Interviewer: What is the most distinctive residue at this site?

Designer: The aspartate of the histidine-proline-aspartate motif, the signature of J domains. Our target is a J domain-containing protein, and the binder is an antibody Fv. All structures and binding outcomes here are computer predictions, not measurements.

Interviewer: The target sequence is: MNYYDILGVDENADSESIKKAYKKLAKKHHPDLNPENVKSSEEHFKKINEAYHVLIDDKEREKYDQFGSEYIPRKAPQWQATNVWTGTWDYIR

The starting antibody, numbered sequentially along each chain, is: VH: EVQLVESGGGVVQPGGSLRLSCVASGFNILNQAINWVRQAPGKGLEWVAFVIPLIDVIYYAESVRGRFTISRDDSKNTVFLQMDSLRPEDTAIYYCAKNTIMYTSENSVRLIYHWGQGTLVTVSS VL: QSALTQPASVSGSPGQSITISCTGTSSNIGGNNYVSWYRQHPGEAPKAIIFDVSSRPSGISNRFSGSKFGNTASLTISGLQAEDEADYYCAALANKVEWLFGGGTKVTVL

Predicted starting complex, target first:
């Protein structure tokens, strides 16, 4: 449910632990690595990327920890893809 | 306005080395699936390698495994293909190409969509 | 040598329809729908014209259509035009990330 649960890490996890968890989940759910389950993988991948984007950025993480369920992430549209969508994924800041 | 520009091709003797560069613009290369595809003169296309830099996922074709190595420079939005122990059959135009990732309502698109112009590698004795 | 088999050449007159075959195995073309077609004019990079067997990227004419049956994919070009003279490659996904290409078909417009 929350970003820590999505990544499967402790709320006190350091950035190295967050990166490690992200890489593991990204390999499992990345659409290019999961050709048989792209729709499901895409949906999981969006959630993982949002959590990672927030928790790996010290400033955004502090906001998230402070505001909890009222937190609104500040991010570029990086999960939107079109049929030939090639836009920038900005889930690392 | 996605663009990929290859460079670093040239003429080299068998057993030699070259490093190809693929510079990306219009997108962040770190989180994208990037392919190397080559084409020998007058021949067809051959997939060579695949990388997703952010998560350190790399695959190589059997014909180049152990001789070719992918690396990157994230600050320059660049992927490299280090080619060692080059053979005459490695002579080809080398393309850097990006997969499309779909977030549309209908699809599972696995497509090598954006291609650079290619860089020529000639391995001759 | 090529894992996917295409005819070396196909020709047609302007206005006609031609079809290019691409035969693989049950472990690639027969096993999934990740089948693509690329057109390559001389001196240019390949350009995707069909993906997922029969879908067209934005900007590709509906004169291009794709299909498959069993282990064979087909590209049909209707209303053949001079600019269709090019090399055409099929591609199929063999595993998670590896693409297999056909040997290419030279299309000649008579």
């Amino acid at each position: 449910m929350n970003y820590y649960d999505i990544l499967g890490v402790d709320e006190n996890a350091d950035s190295e632990s967050i990166k490690k968890a992200y890489k593991k989940l990204a390999k499992k759910h990345h659409p290019d690595l999961n050709p048989e389950n792209v729709k499901s993988s895409e949906e999981h991948f969006k959630k993982i990327n949002e959590a990672y984007h927030v928790l790996i950025d010290d400033k955004e993480r502090e906001k998230y920890d402070q505001f909890g369920s009222e937190y609104i992430p500040r991010k570029a549209p990086q999960w939107q893809a079109t049929n030939v969508w090639t836009g920038t994924w900005d889930y690392i800041r | 306005e996605v663009q990929l520009v290859e460079s670093g091709g040239g003429v080299v003797q068998p057993g030699g080395s070259l490093r190809l560069s693929c510079v990306a613009s219009g997108f962040n290369i770190l989180n994208q699936a990037i392919n190397w595809v080559r084409q020998a003169p007058g021949k067809g296309l051959e997939w060579v390698a695949f990388v997703i830099p952010l998560i350190d996922v790399i695959y190589y074709a059997e014909s180049v495994r152990g001789r070719f190595t992918i690396s990157r420079d994230d600050s320059k939005n660049t992927v490299f293909l280090q080619m060692d122990s080059l053979r005459p059959e490695d002579t080809a135009i080398y393309y850097c190409a990006k997969n499309t990732i779909m977030y549309t309502s209908e699809n599972s698109v696995r497509l090598i969509y954006h291609w650079g112009q290619g860089t020529l590698v000639t391995v001759s004795s | 040598q090529s894992a996917l088999t295409q005819p070396a050449s196909v020709s047609g007159s302007p206005g006609q329809s031609i079809t290019i075959s691409c035969t693989g195995t049950s472990s690639n073309i027969g096993g999934n729908n990740y089948v693509s077609w690329y057109r390559q004019h001389p001196g240019e990079a390949p350009k995707a014209i069909i993906f997922d067997v029969s879908s067209r990227p934005s900007g590709i004419s509906n004169r291009f259509s794709g299909s498959k049956f069993g282990n064979t994919a087909s590209l049909t070009i209707s209303g053949l035009q001079a600019e269709d003279e090019a090399d055409y490659y099929c591609a199929a996904l063999a595993n998670k990330v590896e693409w297999l290409f056909g040997g290419g078909t030279k299309v000649t417009v008579l």

How do they meet?

Designer: The motif is target H30, P31 and D32. Heavy-chain CDR-H2 covers target Y22 through L33, CDR-H3 reaches D32, V38 and E42, and the light chain touches P35.

Interviewer: Would heavy-chain T104N hurt the binder's grip?

Designer: No, it is predicted to improve it, so this becomes the parent sequence. Neither side chain at this CDR-H3 position touches the target consistently, suggesting an indirect effect. The pose shifts, heavy-chain N31 gains a backbone hydrogen bond to target H30, and heavy-chain I101 and R110 settle against target P31.

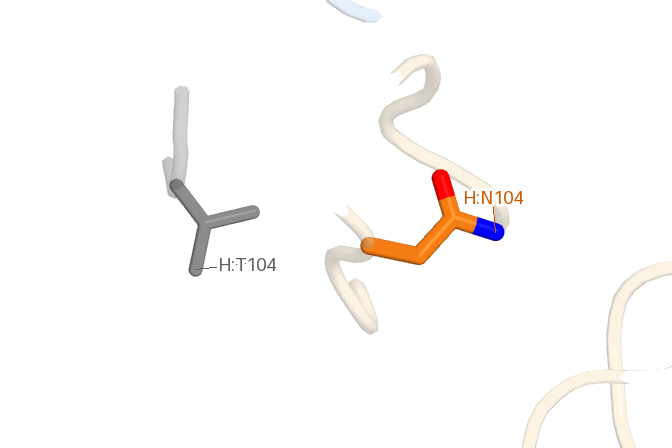
Heavy-chain T104N, with no target residue close enough to draw; close-ups show old side chains gray, new ones orange and target residues blue. In every panel, a dashed line is a polar contact in that particular model; the text follows the consensus of the predictions, so the two can differ.

Interviewer: Gain, loss or no change from heavy-chain I101D?

Designer: A predicted loss. Isoleucine rests against target P31 and V38, while aspartate finds no lasting partner. Heavy-chain Y103 also loses its hydrogen bond to target E42. That nonpolar patch probably suits a hydrophobic side chain.

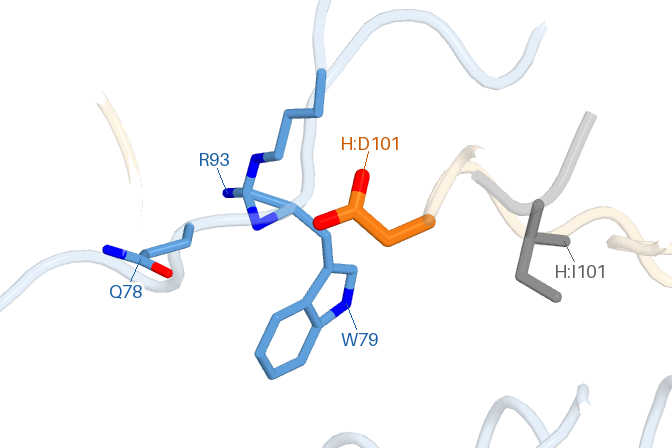
Heavy-chain I101D with target Q78, W79 and R93.

Interviewer: What does heavy-chain H114L do to binding?

Designer: It weakens predicted binding. Neither residue makes a stable target contact, but the pose moves. Heavy-chain R110 gains a salt bridge to target D32, among other new contacts, while heavy-chain I101 leaves target V38 and Y103 loses its bond to E42. The histidine may help position CDR-H3.

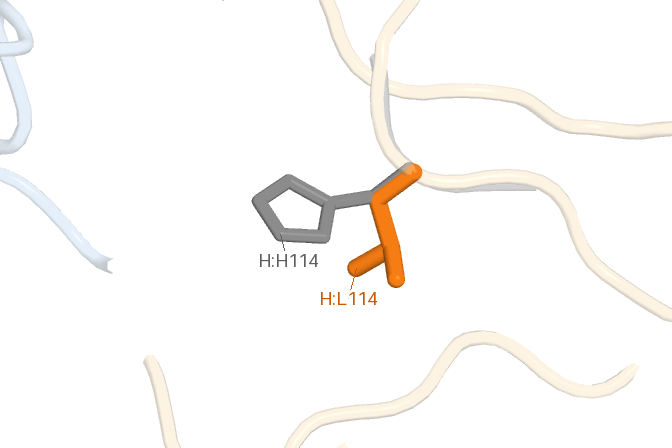
Heavy-chain H114L, with no target residue close enough to draw.

Interviewer: Would heavy-chain Y103V hurt the grip?

Designer: Yes, binding is expected to weaken. Tyrosine hydrogen-bonds to target E42 and lies against E42 and R93. Valine keeps none of this, presumably because it is short and has no polar tip.

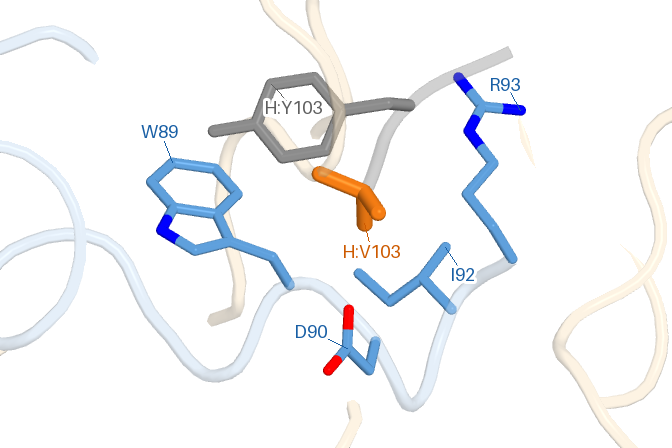
Heavy-chain Y103V with target W89, D90, I92 and R93.

Interviewer: Gain, loss or no change from heavy-chain Q32F?

Designer: A large predicted loss. This CDR-H1 glutamine sits against target D90, and with phenylalanine no reliable pose emerges. A bulky nonpolar ring may be a poor neighbor for that acid.

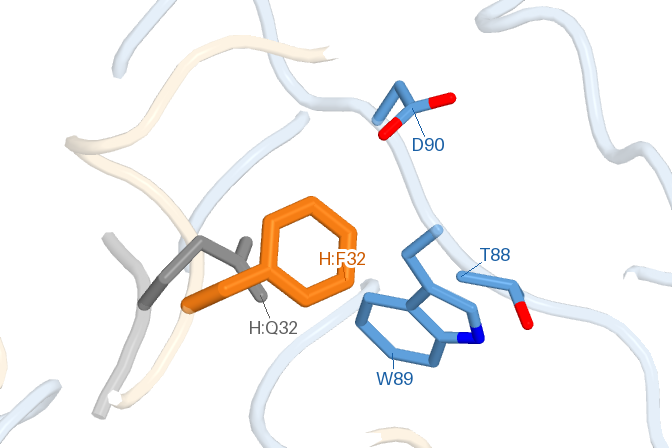
Heavy-chain Q32F with target T88, W89 and D90.

Interviewer: What does heavy-chain V57I do?

Designer: Nothing notable; predicted binding holds steady, and the parent sequence keeps valine. Both residues touch target K27 and L33 from CDR-H2, so the extra carbon seems tolerated without adding anything.

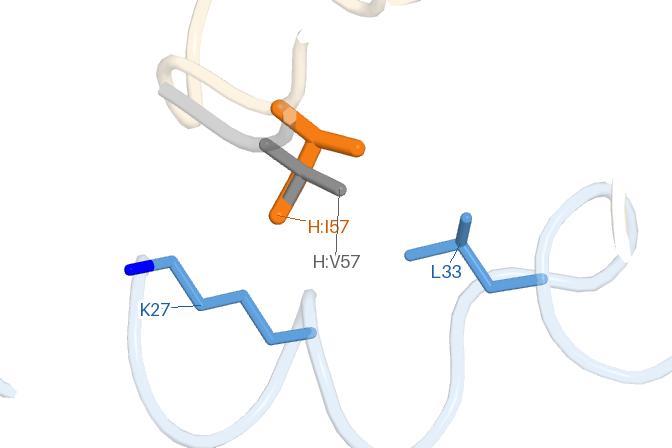
Heavy-chain V57I with target K27 and L33.

Interviewer: Would heavy-chain I52V hurt the grip?

Designer: Yes, severely, according to the prediction. This CDR-H2 isoleucine nestles against target H30 and L33, on either side of the motif's proline and aspartate. Valine is only one carbon smaller, yet the complex can no longer be placed with confidence. That suggests a very exact fit.

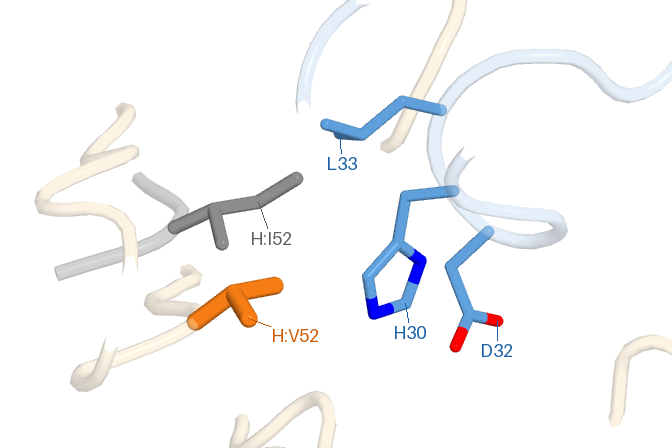
Heavy-chain I52V with target H30, D32 and L33.

Interviewer: Gain, loss or no change from light-chain L93Q?

Designer: A computed loss. The CDR-L3 leucine leans on target P35, which glutamine only grazes. A proline ring offers a nonpolar surface, so leucine is probably the better match.

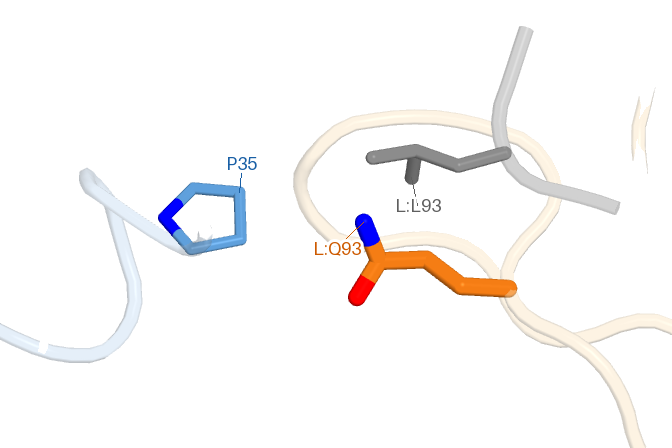
Light-chain L93Q with target P35.

Interviewer: What does heavy-chain I52S do?

Designer: It sharply weakens predicted binding, again leaving no trustworthy pose. Serine is smaller still, and polar. Both substitutions suggest that target H30 and L33 need isoleucine's full hydrophobic bulk.

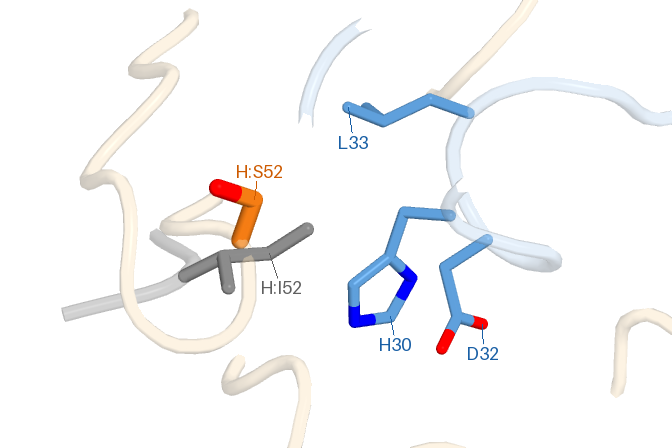
Heavy-chain I52S, overlaid on the parent sequence's pose, with target H30, D32 and L33.

Interviewer: Would heavy-chain S108D hurt the grip?

Designer: Yes, the predicted drop is large. Serine in CDR-H3 sits against target V38, whereas the aspartate variant has no dependable pose. Placing a charge against valine, with target E42 nearby, may be costly.

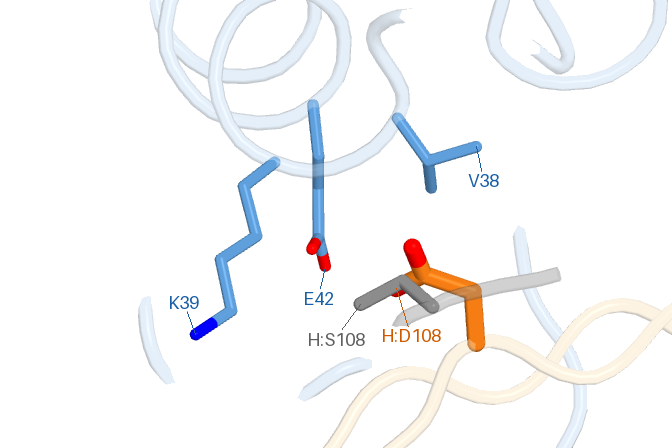
Heavy-chain S108D with target V38, K39 and E42.

Interviewer: Gain, loss or no change from heavy-chain Y103R?

Designer: A predicted gain, and it joins T104N in the parent sequence. Tyrosine's hydrogen bond to target E42 becomes a salt bridge, although the contact with target R93 goes. Taken with the valine result, this suggests the position needs reach and a polar end, ideally a positive one.

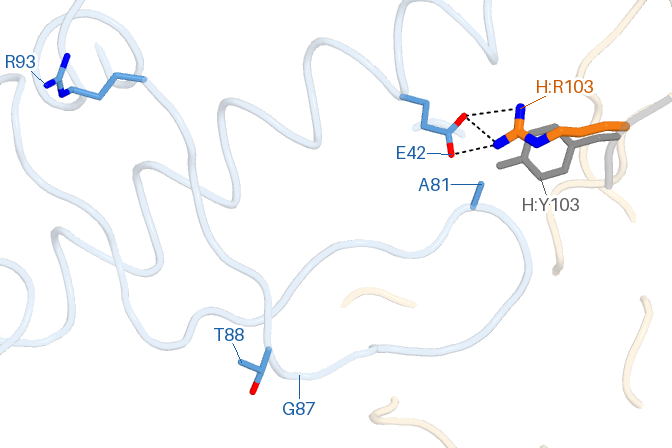
Heavy-chain Y103R with target E42, T88 and R93.

Interviewer: What does heavy-chain R110E do?

Designer: It weakens modelled binding. This CDR-H3 arginine lies against target D32 and hydrogen-bonds to its backbone. Glutamate still touches D32, but loses the bond and brings two negative charges together, which likely repel.

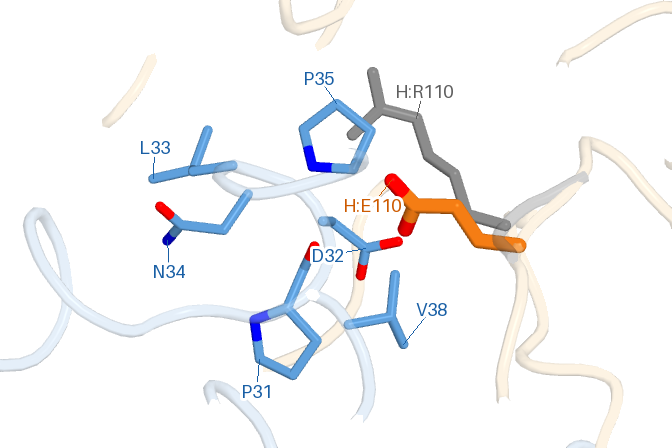
Heavy-chain R110E with target P31, D32 and V38.

Interviewer: Would heavy-chain I101T hurt the grip?

Designer: Yes, it is predicted to weaken it greatly. In the current parent sequence, isoleucine contacts target P31, V38 and E42. Threonine gives up all three and meets target Y91 in a shifted pose. As with aspartate, a smaller, more polar residue seems unable to hold this patch.

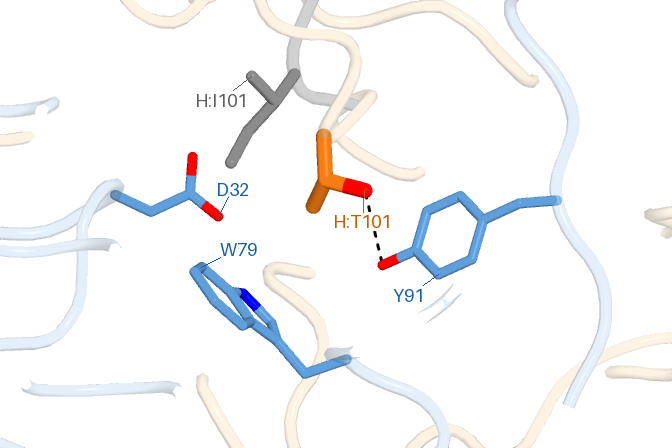
Heavy-chain I101T with target D32, W79 and Y91.

Interviewer: Gain, loss or no change from heavy-chain R110I?

Designer: A computed gain, so the parent sequence takes it too. Isoleucine gives up the backbone hydrogen bond but stays against target D32 and adds V38. As the pose adjusts, heavy-chain M102 and light-chain S58 reach target W85. Apparently nonpolar packing serves better here than either charge, even beside an aspartate.

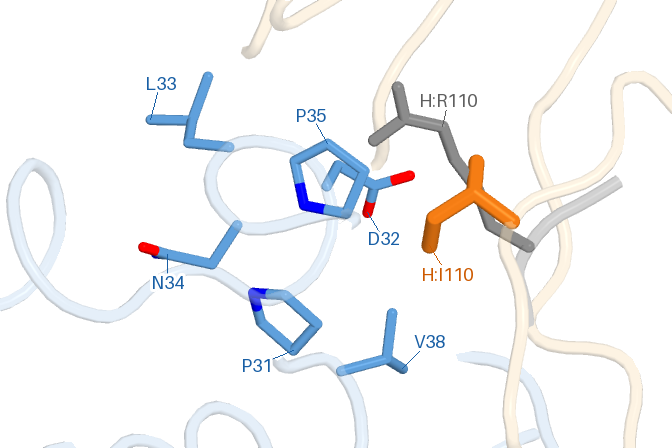
Heavy-chain R110I with target P31, D32 and V38.

Interviewer: What does heavy-chain V109I do?

Designer: Little; binding is expected to hold steady, and valine stays. It only brushes target V38 from CDR-H3, and isoleucine makes no consistent contact. Heavy-chain M102 and light-chain S58 leave target W85 at no evident cost, so those contacts may matter little.

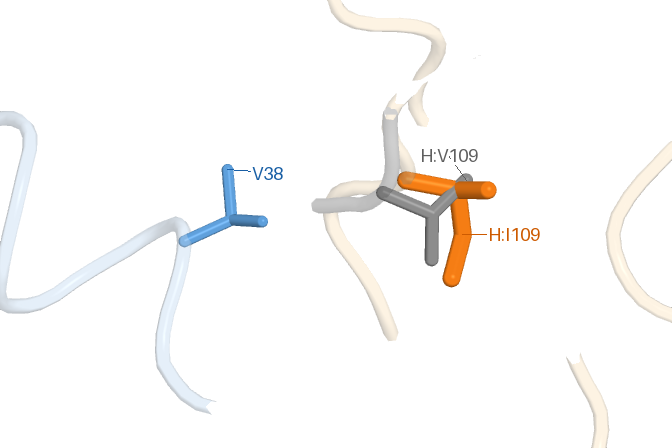
Heavy-chain V109I with target V38.

Interviewer: Would heavy-chain I55W hurt the grip?

Designer: Yes, it lowers predicted binding. This CDR-H2 isoleucine lies along the target helix at K23, A26 and K27. Tryptophan keeps those and adds Y22, H30 and F45. However, heavy-chain N31 loses its hydrogen bond to target Y22, and heavy-chain L54 and V57 come away from Y22 and K27, respectively. The large ring probably displaces its neighbors.

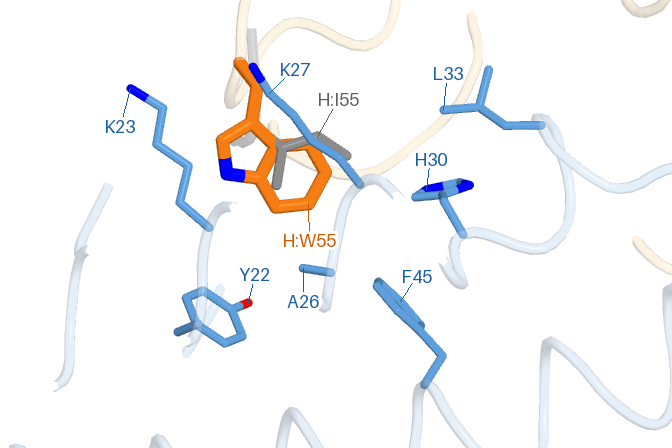
Heavy-chain I55W with target Y22, K23, A26, K27, H30 and F45.

Interviewer: Gain, loss or no change from heavy-chain I55V?

Designer: No real change is predicted, so isoleucine stays. Valine keeps target A26 and K27 but misses K23. The bond from heavy-chain N31 to target Y22 goes here too, so its loss alone is unlikely to explain the tryptophan result. This spot seems to accept trimming more readily than bulk.

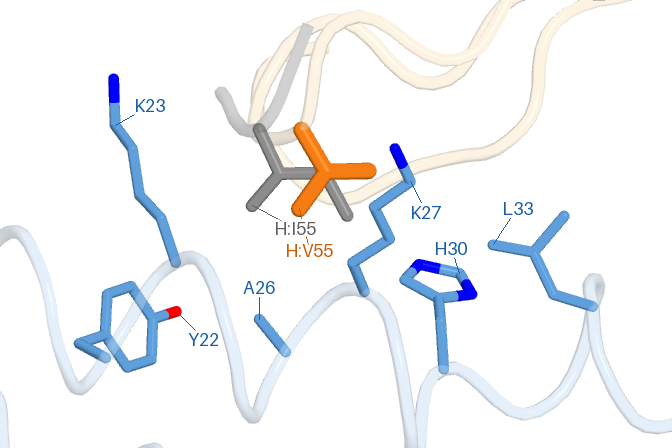
Heavy-chain I55V with target K23, A26 and K27.

Interviewer: Which design comes out best overall?

Designer: The one carrying heavy-chain Y103R+T104N+R110I, all in CDR-H3. Its predicted binding is far better than the starting antibody's, though the modelled interface is only moderately confident.

Its sequence is: VH: EVQLVESGGGVVQPGGSLRLSCVASGFNILNQAINWVRQAPGKGLEWVAFVIPLIDVIYYAESVRGRFTISRDDSKNTVFLQMDSLRPEDTAIYYCAKNTIMRNSENSVILIYHWGQGTLVTVSS VL: QSALTQPASVSGSPGQSITISCTGTSSNIGGNNYVSWYRQHPGEAPKAIIFDVSSRPSGISNRFSGSKFGNTASLTISGLQAEDEADYYCAALANKVEWLFGGGTKVTVL

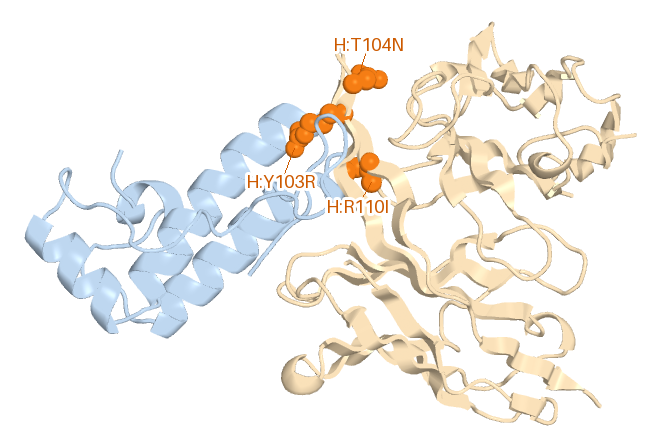
The whole final complex, with the target pale blue, the binder pale orange and the side chains that differ from the start as orange spheres.

Interviewer: So what does this target want from a binder?

Designer: The predictions favor closely fitted hydrophobic side chains around the motif: heavy-chain I52 against target H30 and L33, heavy-chain I101 against P31 and V38, heavy-chain I110 against D32 and V38, and light-chain L93 against P35. They favor a long, positive residue at heavy-chain 103 to pair with target E42. Away from direct contact, they prefer asparagine at heavy-chain 104 and histidine at 114. Heavy-chain 55 and 57 accept either valine or isoleucine.

They argue against shrinking heavy-chain I52, making heavy-chain 101 or light-chain 93 polar, placing acids at heavy-chain 108 or 110, and introducing large rings at heavy-chain 32 or 55.